Designing a minibinder for a Zn-ribbon OB-fold protein

The target is a Zn-ribbon domain-containing OB-fold protein from Pseudomonadota.

Target sequence: MQHATLPHPVPTPLSQPFWDGCRRRQITLQRCDDCGRFRFYPCEACPYCRSRDCTWTEIDARGTVYSWIIVRRSVDAVWQARAPYIAGIIELDIQKGLLIPAIVIDCPVDSVRAGMPVEVTFEQTDASTVVPRWRPVS

Starting binder: GKEILELIEELIEKLGKKKEENPDEDEEEKLSDPDDPDFRVEAKLNKDGEIHIEIPPQGIEFQIYPKDKKSYKLQIEIIQIFLFNF

Co-folded model of the target and the binder:
């Protein structure tokens, strides 16, 4: 049985606004109303100041490659057909230390480098699901 | 597999120790699950710090570049998210 959900986490009520944003082709993250910091993994309380007041905010989704791996074979038939591919972590330009997990596309696997600039693009994977992908700028 | 991440982490730790002792040499290591000896992980560490990992029974193959502890922790997170759907 193949998994077609990587990197496609199951939406929860707390994470639903992120996925709603993806359907609008926007990256939408929680921004703490008290300290102003963004976070990627949805939480009810700010991990920096513990405020429970946040606003889901559409952001300028440009960043740089922070860390990555190269996948050459996978058990998931959908992802095996895409191999080799780059799975990584992007640091978003809007906030130092703001990291988002990512699949990097349109990049030869031997060309990826730390600090490489990337921008978001969106892939529709079925009738109701849109997920982010990241590609080199220029 | 269960505990696959534990085997991968143990393997990387062993290769890191070998690299500290012999920094100019490629190193190789293999581990298996003692409860399932057909389940094994193989890794090669080259002199440039690249680790090539294979899990032959599952047909999984990937490369990581753990330059320091922060990079390593993030690469483990990438493996969890993208290879094992955690």
């Amino acid at each position: 049985m193949q998994h077609a959900t990587l990197p496609h986490p199951v939406p929860t009520p707390l994470s639903q606004p992120f996925w709603d944003g993806c359907r609008r082709r926007q990256i939408t993250l929680q921004r703490c109303d008290d300290c102003g910091r963004f976070r990627f993994y949805p939480c009810e309380a700010c991990p920096y100041c513990r405020s429970r007041d946040c606003t889901w905010t559409e952001i300028d989704a440009r960043g740089t490659v922070y860390s990555w791996i190269i996948v050459r074979r996978s058990v998931d038939a959908v992802w095996q057909a895409r191999a080799p591919y780059i799975a990584g972590i992007i640091e978003l330009d809007i906030q130092k230390g703001l990291l988002i997990p990512a699949i990097v596309i349109d990049c030869p696997v031997d060309s990826v480098r730390a600090g490489m600039p990337v921008e978001v693009t969106f892939e529709q994977t079925d009738a109701s699901t849109v997920v982010p992908r990241w590609r080199p700028v220029s | 597999g269960k505990e696959i991440l534990e085997l991968i982490e143990e393997l990387i730790e062993k290769l890191g120790k070998k690299k500290e002792e012999n920094p100019d040499e490629d190193e190789e290591e293999k581990l298996s699950d003692p409860d399932d000896p057909d389940f094994r992980v193989e890794a090669k560490l080259n002199k440039d710090g690249e680790i090539h990992i294979e899990i032959p029974p599952q047909g999984i193959e990937f490369q990581i570049y753990p330059k320091d502890k922060k990079s390593y922790k993030l690469q483990i997170e990438i493996i969890q998210i993208f290879l094992f759907n955690f």

Every structure and outcome here comes from prediction, with no affinity measured.

Step 1. Q75K+N85L sharply decreases predicted affinity, and the binder loses any reliable pose. Its helical Gln75 had hydrogen-bonded to the target's Ser67 and packed against Ile69, while loop residue Asn85 only grazed the target's His3. Lysine brings a charge and cannot accept hydrogen bonds as glutamine can, making it the likelier problem, though the pair is tested together. The starting design remains the baseline.

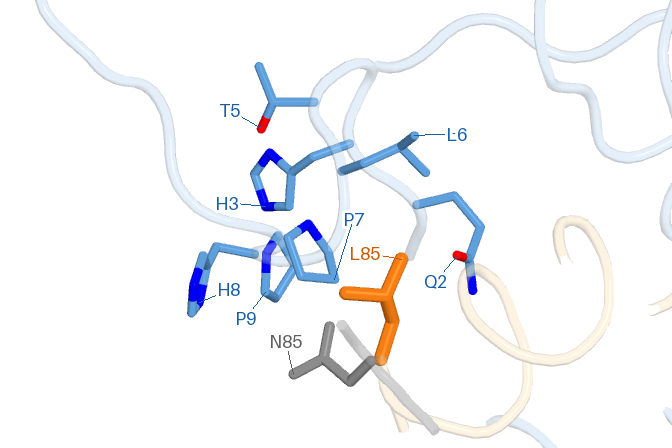
N85L near the target's His3 and Pro7 to Pro9, with the old side chain gray, the new one orange and target residues blue. In every panel, a dashed line is a polar contact in that particular model; a bond that most other predictions lack is treated as absent in the text.

Step 2. With Q58I+I60L+Y65P, predicted affinity increases, and all three carry forward. In a binder loop, Ile58 packs against the target's Val75, which glutamine only brushed, while strand residue Leu60 loosens its hold there. Loop residue Pro65 keeps tyrosine's contact with the target's Trp68 but gives up Ile70. Nearby, the binder's Ile78 gains the target's Ser67, while its Ile64 and Leu74 lose the target's Ile69 and Leu99, respectively. A nonpolar partner for Val75 and a stiffer loop could both help, but neither is isolated.

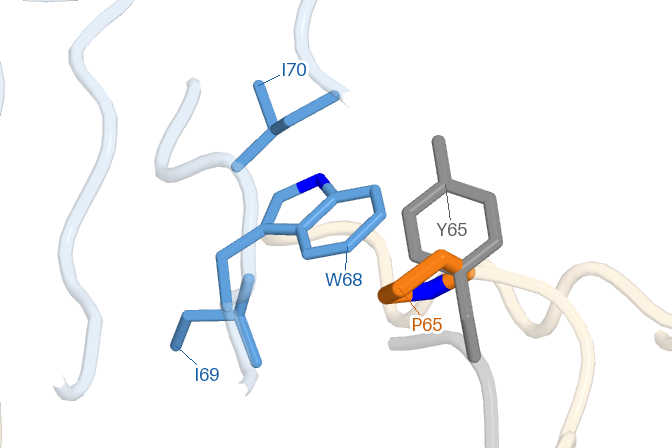
Y65P beside the target's Trp68, Ile69 and Ile70.

Step 3. E54K+I81Y leaves predicted affinity about the same, so the baseline stands. Binder strand position 54 has no lasting target contact with either charge. On the helix, Tyr81 retains isoleucine's packing against the target's Pro101 and also reaches Tyr41. There seems to be room for a ring here, with no evident reward.

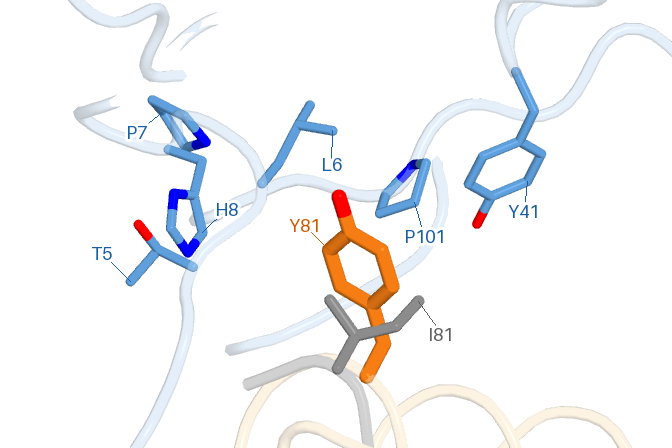
I81Y with the target's Tyr41, Pro101 and Thr5 to His8.

Step 4. Predicted affinity decreases with L60T+K69L, and the pair is dropped. Binder position 60 touches the target only lightly, near Arg73 and Val75, as either leucine or threonine. The clearer change is in a binder loop, where Lys69 lay against the target's Tyr66 and leucine makes no stable contact. Lysine's long, flexible chain may suit that ring better, although threonine could share the blame.

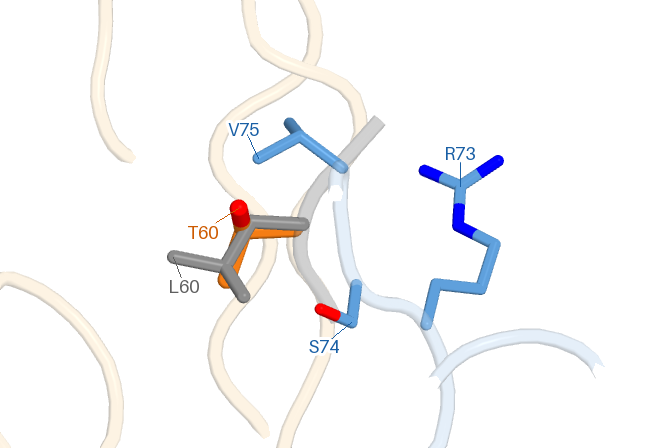
L60T near the target's Arg73, Ser74 and Val75.

Step 5. E61K+L83I brings a large decrease in predicted affinity, with no dependable pose, and is discarded. The binder's Glu61 had paired its strand backbone with the target's Arg72 and Arg73 and formed a salt bridge to Arg73. Lysine would put a positive charge beside those arginines. On the binder helix, isoleucine's branching near the backbone might also disturb the packing Leu83 made with the target's Val71.

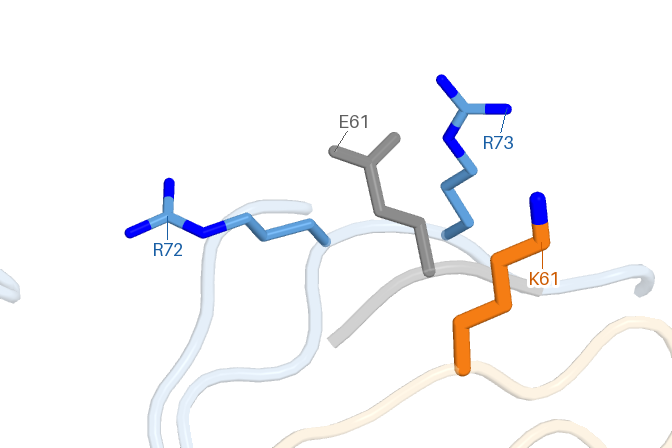
E61K next to the target's Arg72 and Arg73.

Step 6. For E61Q+Q75W, predicted affinity again decreases steeply, leaving the binder's placement uncertain and the baseline unchanged. Glutamine at binder position 61 keeps glutamate's shape but lacks the charge for a salt bridge to the target's Arg73. Tryptophan at 75 puts a bulky ring where glutamine bonded to the target's Ser67. Either could account for the result.

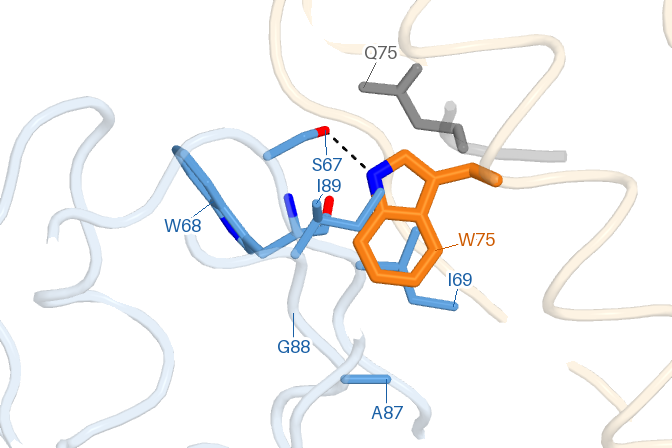
Q75W among the target's Ser67 to Ile69 and Ala87 to Ile89.

Step 7. Q63N+Q75F decreases predicted affinity sharply and is set aside, with no convincing complex. The binder's strand residue Gln63 had bonded to the backbone of the target's Ile70 and to Arg72, and asparagine may reach that arginine less well. Phenylalanine at binder position 75 has no side-chain group to bond with the target's Ser67. Lysine, tryptophan and phenylalanine at 75 have now each accompanied a lost pose, though never alone.

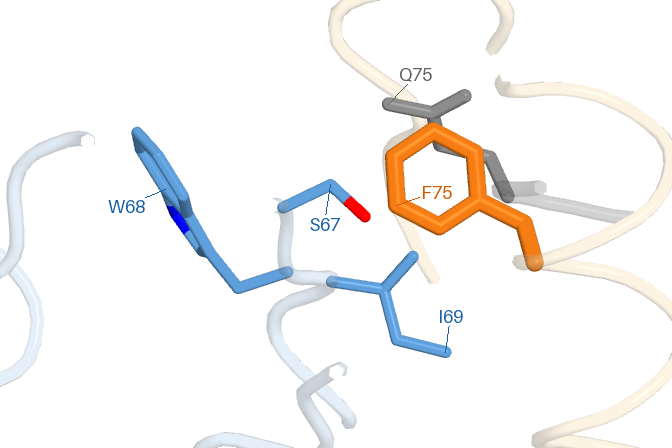
Q75F facing the target's Ser67, Trp68 and Ile69.

Step 8. A large decrease in predicted affinity follows F62Q+P65V, which yields no trustworthy pose and is not kept. On the binder strand, Phe62 had packed against the target's Val71, and polar glutamine is probably a poor replacement on that nonpolar surface. Valine also removes proline's backbone restraint from the binder loop that rested on the target's Trp68.

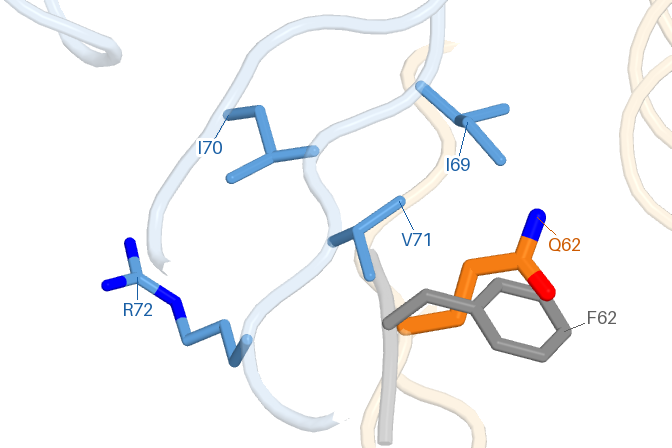
F62Q, overlaid on the earlier design's pose, with the target's Ile69 to Arg72.

Step 9. Under E61D+E77D, predicted affinity decreases, so both binder glutamates stay. Asp61 preserves the backbone pairing and packing with the target's Arg72 and Arg73 but loses the salt bridge. On the helix, Asp77 loses the hydrogen bond to the target's Tyr41. Each side chain keeps its charge and is one carbon shorter, which suggests that reach matters in at least one place.

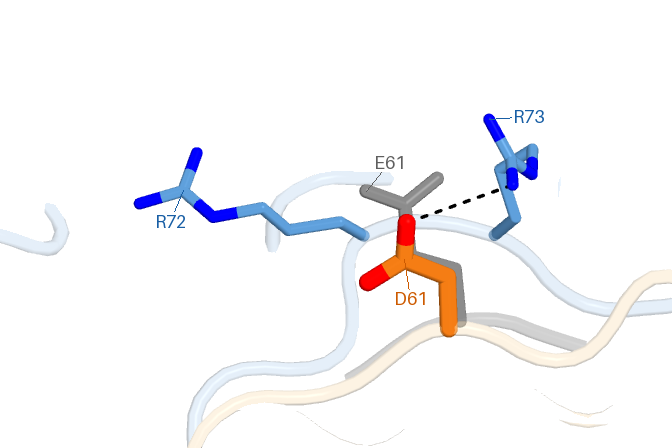
E61D alongside the target's Arg72 and Arg73.

Step 10. E61P+I81L produces a steep decrease in predicted affinity and no reliable pose, so the baseline holds. Proline lacks both an acidic group and a backbone NH, and would be expected to disrupt the binder's strand pairing with the target's Arg72 and Arg73. Swapping the binder's Ile81 for leucine at the target's Pro101 looks milder, given that tyrosine was tolerated there.

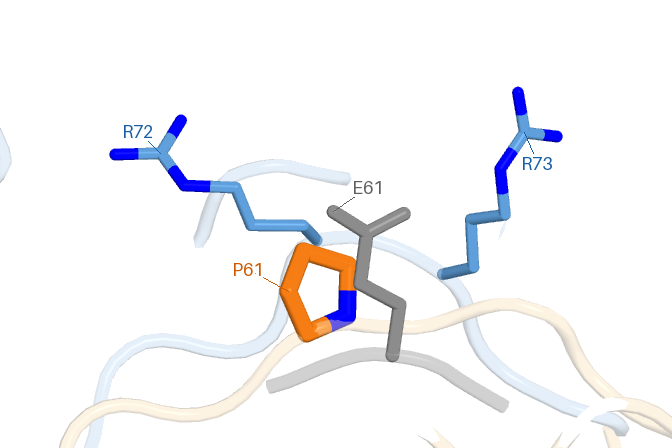
E61P, superimposed on the earlier design's pose, by the target's Arg72 and Arg73.

Step 11. Predicted affinity decreases for Q63V+P65V, and neither is retained. The binder's Val63 keeps the backbone bond to the target's Ile70 and still packs on Arg72, but its side chain cannot hydrogen-bond to that arginine. Val65 touches the target's Ile70 as well as Trp68, while the binder's Ile58 slips off the target's Val75. The lost polar contact is a plausible cause. Since the pose survives with Val65 here, F62Q becomes the stronger suspect in step 8.

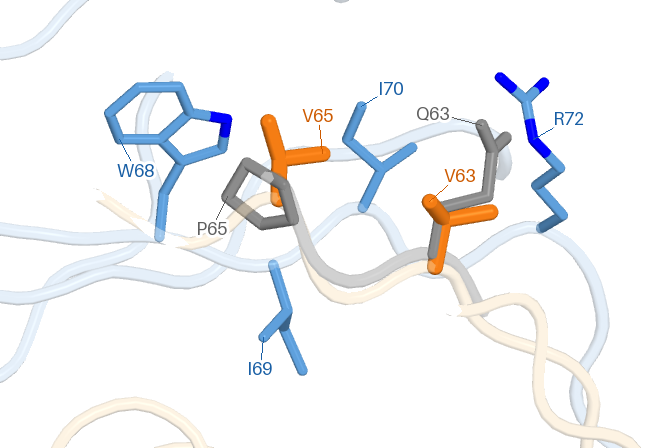
Q63V and P65V with the target's Trp68, Ile69, Ile70 and Arg72.

Step 12. I81V+F86W makes little difference to predicted affinity and is not adopted. The smaller Val81 only skims the target's Pro101 and Tyr41. At the binder's tail, Phe86 had grazed the target's His8, and tryptophan finds no steady partner. Together with step 3, this suggests that position 81 is fairly forgiving about size.

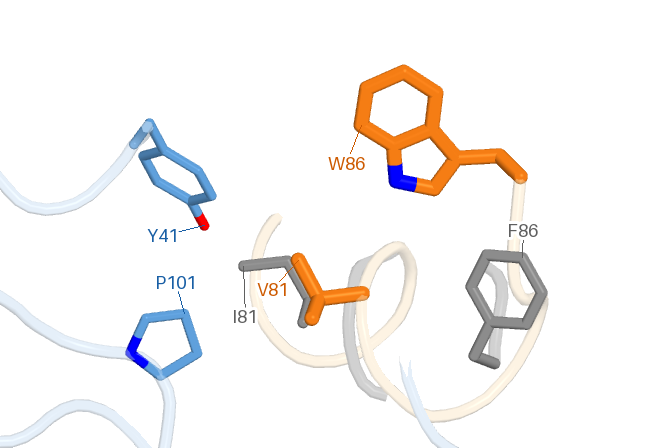
F86W and I81V, with the old binder overlaid on the new pose, and the target's Tyr41 and Pro101.

Step 13. With E61R+E77D+I78V, predicted affinity decreases greatly, no credible pose remains, and the baseline stays. Arginine at binder position 61 would face the target's own Arg72 and Arg73. Valine shrinks the binder's helical Ile78, which nestled against the target's Ser67 to Ile69 and Ala87 to Ile89. E77D was compatible with a pose in step 9, so charge repulsion, looser packing or both are the likelier explanations.

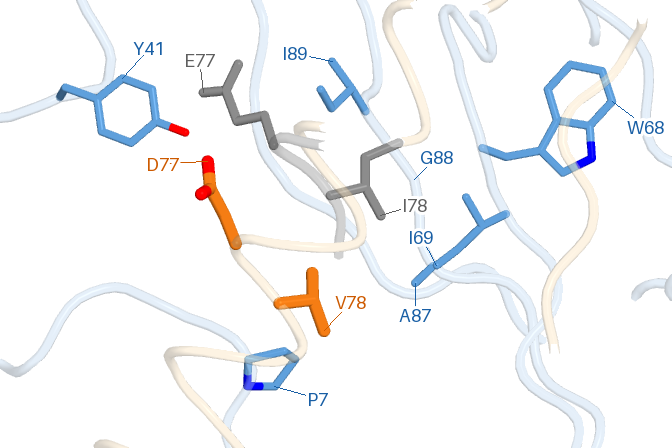
I78V and E77D, placed on the earlier design's pose, with target residues including Tyr41, Trp68, Ile69 and Ile89.

Step 14. L74H+N85P increases predicted affinity and becomes the baseline. On the binder helix, Leu74 packed against the target's Tyr66 and Ser67, whereas histidine packs against Tyr66 and Ile89. Its flat ring may fit well between those side chains. Binder position 85 has no persistent target contact before or after, but proline could help by stiffening the tail, so the credit cannot be assigned.

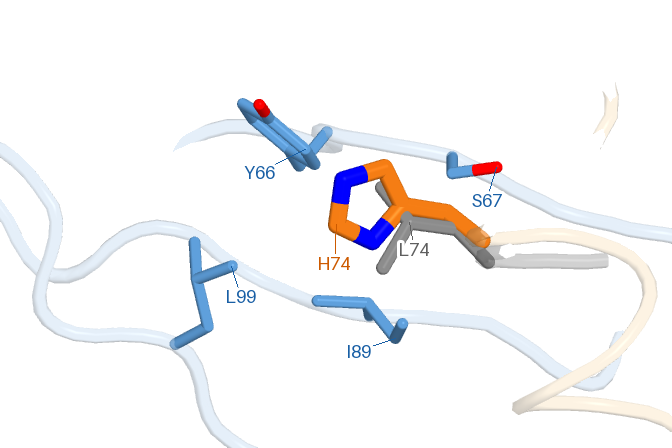
L74H with the target's Tyr66, Ser67, Ile89 and Leu99.

Step 15. Predicted affinity increases with D48K+Q63T, and both join the baseline. The binder's Thr63 keeps the hydrogen bonds to the target's Ile70 backbone and Arg72, despite losing glutamine's packing on the arginine. Threonine favors strands, as valine does, but also offers a hydroxyl, which may explain their different outcomes. The binder's Lys69 gains a bond to the backbone of the target's Tyr66. Loop position 48 stays out of steady contact, so any contribution from it is not explained by contacts.

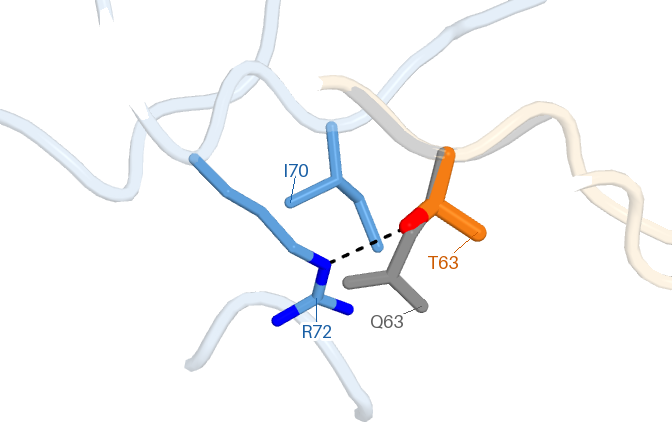
Q63T beside the target's Ile70 and Arg72.

Step 16. D38S+E77Q leaves predicted affinity essentially unchanged, and the baseline is kept. Binder loop position 38 makes no regular target contact in either form. In this baseline, the binder's Glu77 only brushes the target's Tyr41 and Ile89, and glutamine brushes just Ile89. With the earlier hydrogen bond already gone, the charge appears to matter little.

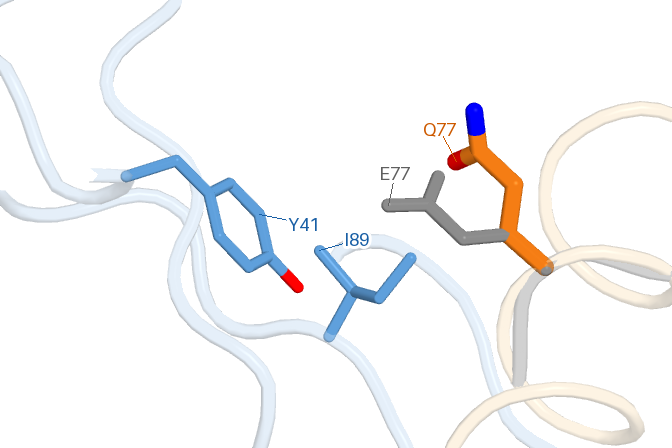
E77Q near the target's Tyr41 and Ile89.

The best design is the one from step 15, carrying D48K+Q58I+I60L+Q63T+Y65P+L74H+N85P. Its modelled interface is confident, and its predicted affinity is far higher than at the start.

Final binder: GKEILELIEELIEKLGKKKEENPDEDEEEKLSDPDDPDFRVEAKLNKKGEIHIEIPPIGLEFTIPPKDKKSYKHQIEIIQIFLFPF

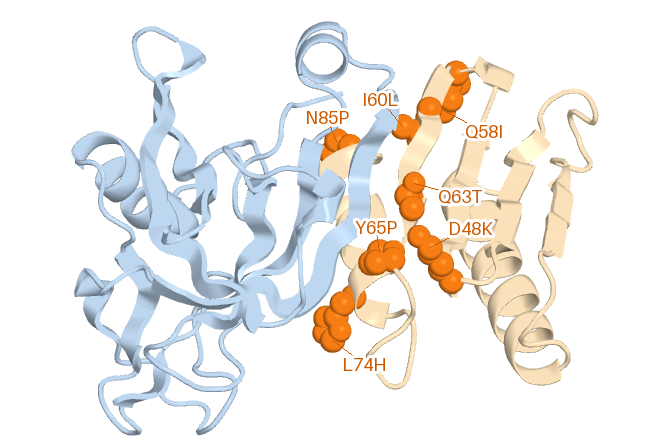
The whole final complex, with the target pale blue, the binder pale orange and side chains that differ from the start as orange spheres.

For this target, the predictions favor a binder strand that pairs with the target's Ile70 to Arg73. They favor glutamate at binder position 61, although its salt bridge is absent from the final model, a nonpolar ring at 62 near the target's Ile69 and Val71, and threonine at 63 to bond with Arg72. In the flanking loops, the best design sets Ile58 on the target's Val75, Pro65 on Trp68 and Lys69 on Tyr66.

A binder helix supplies the rest, with histidine at 74 against the target's Tyr66 and Ile89 and glutamine at 75 bonding to Ser67. Nonpolar Ile78, Phe82 and Leu83 cover the target's surface around Ile69, Val71, Ala87 to Ile89 and Pro101 to Ile103, though Phe82 was never varied. Binder positions 77 and 81 appear to allow some freedom.

Because substitutions came in groups, the cautions are inferences. The predictions argue against replacing the binder's Glu61, especially with a positive residue or proline, against polarity at 62, against losing the side-chain hydrogen bond at 63, and against lysine or a large aromatic ring at 75.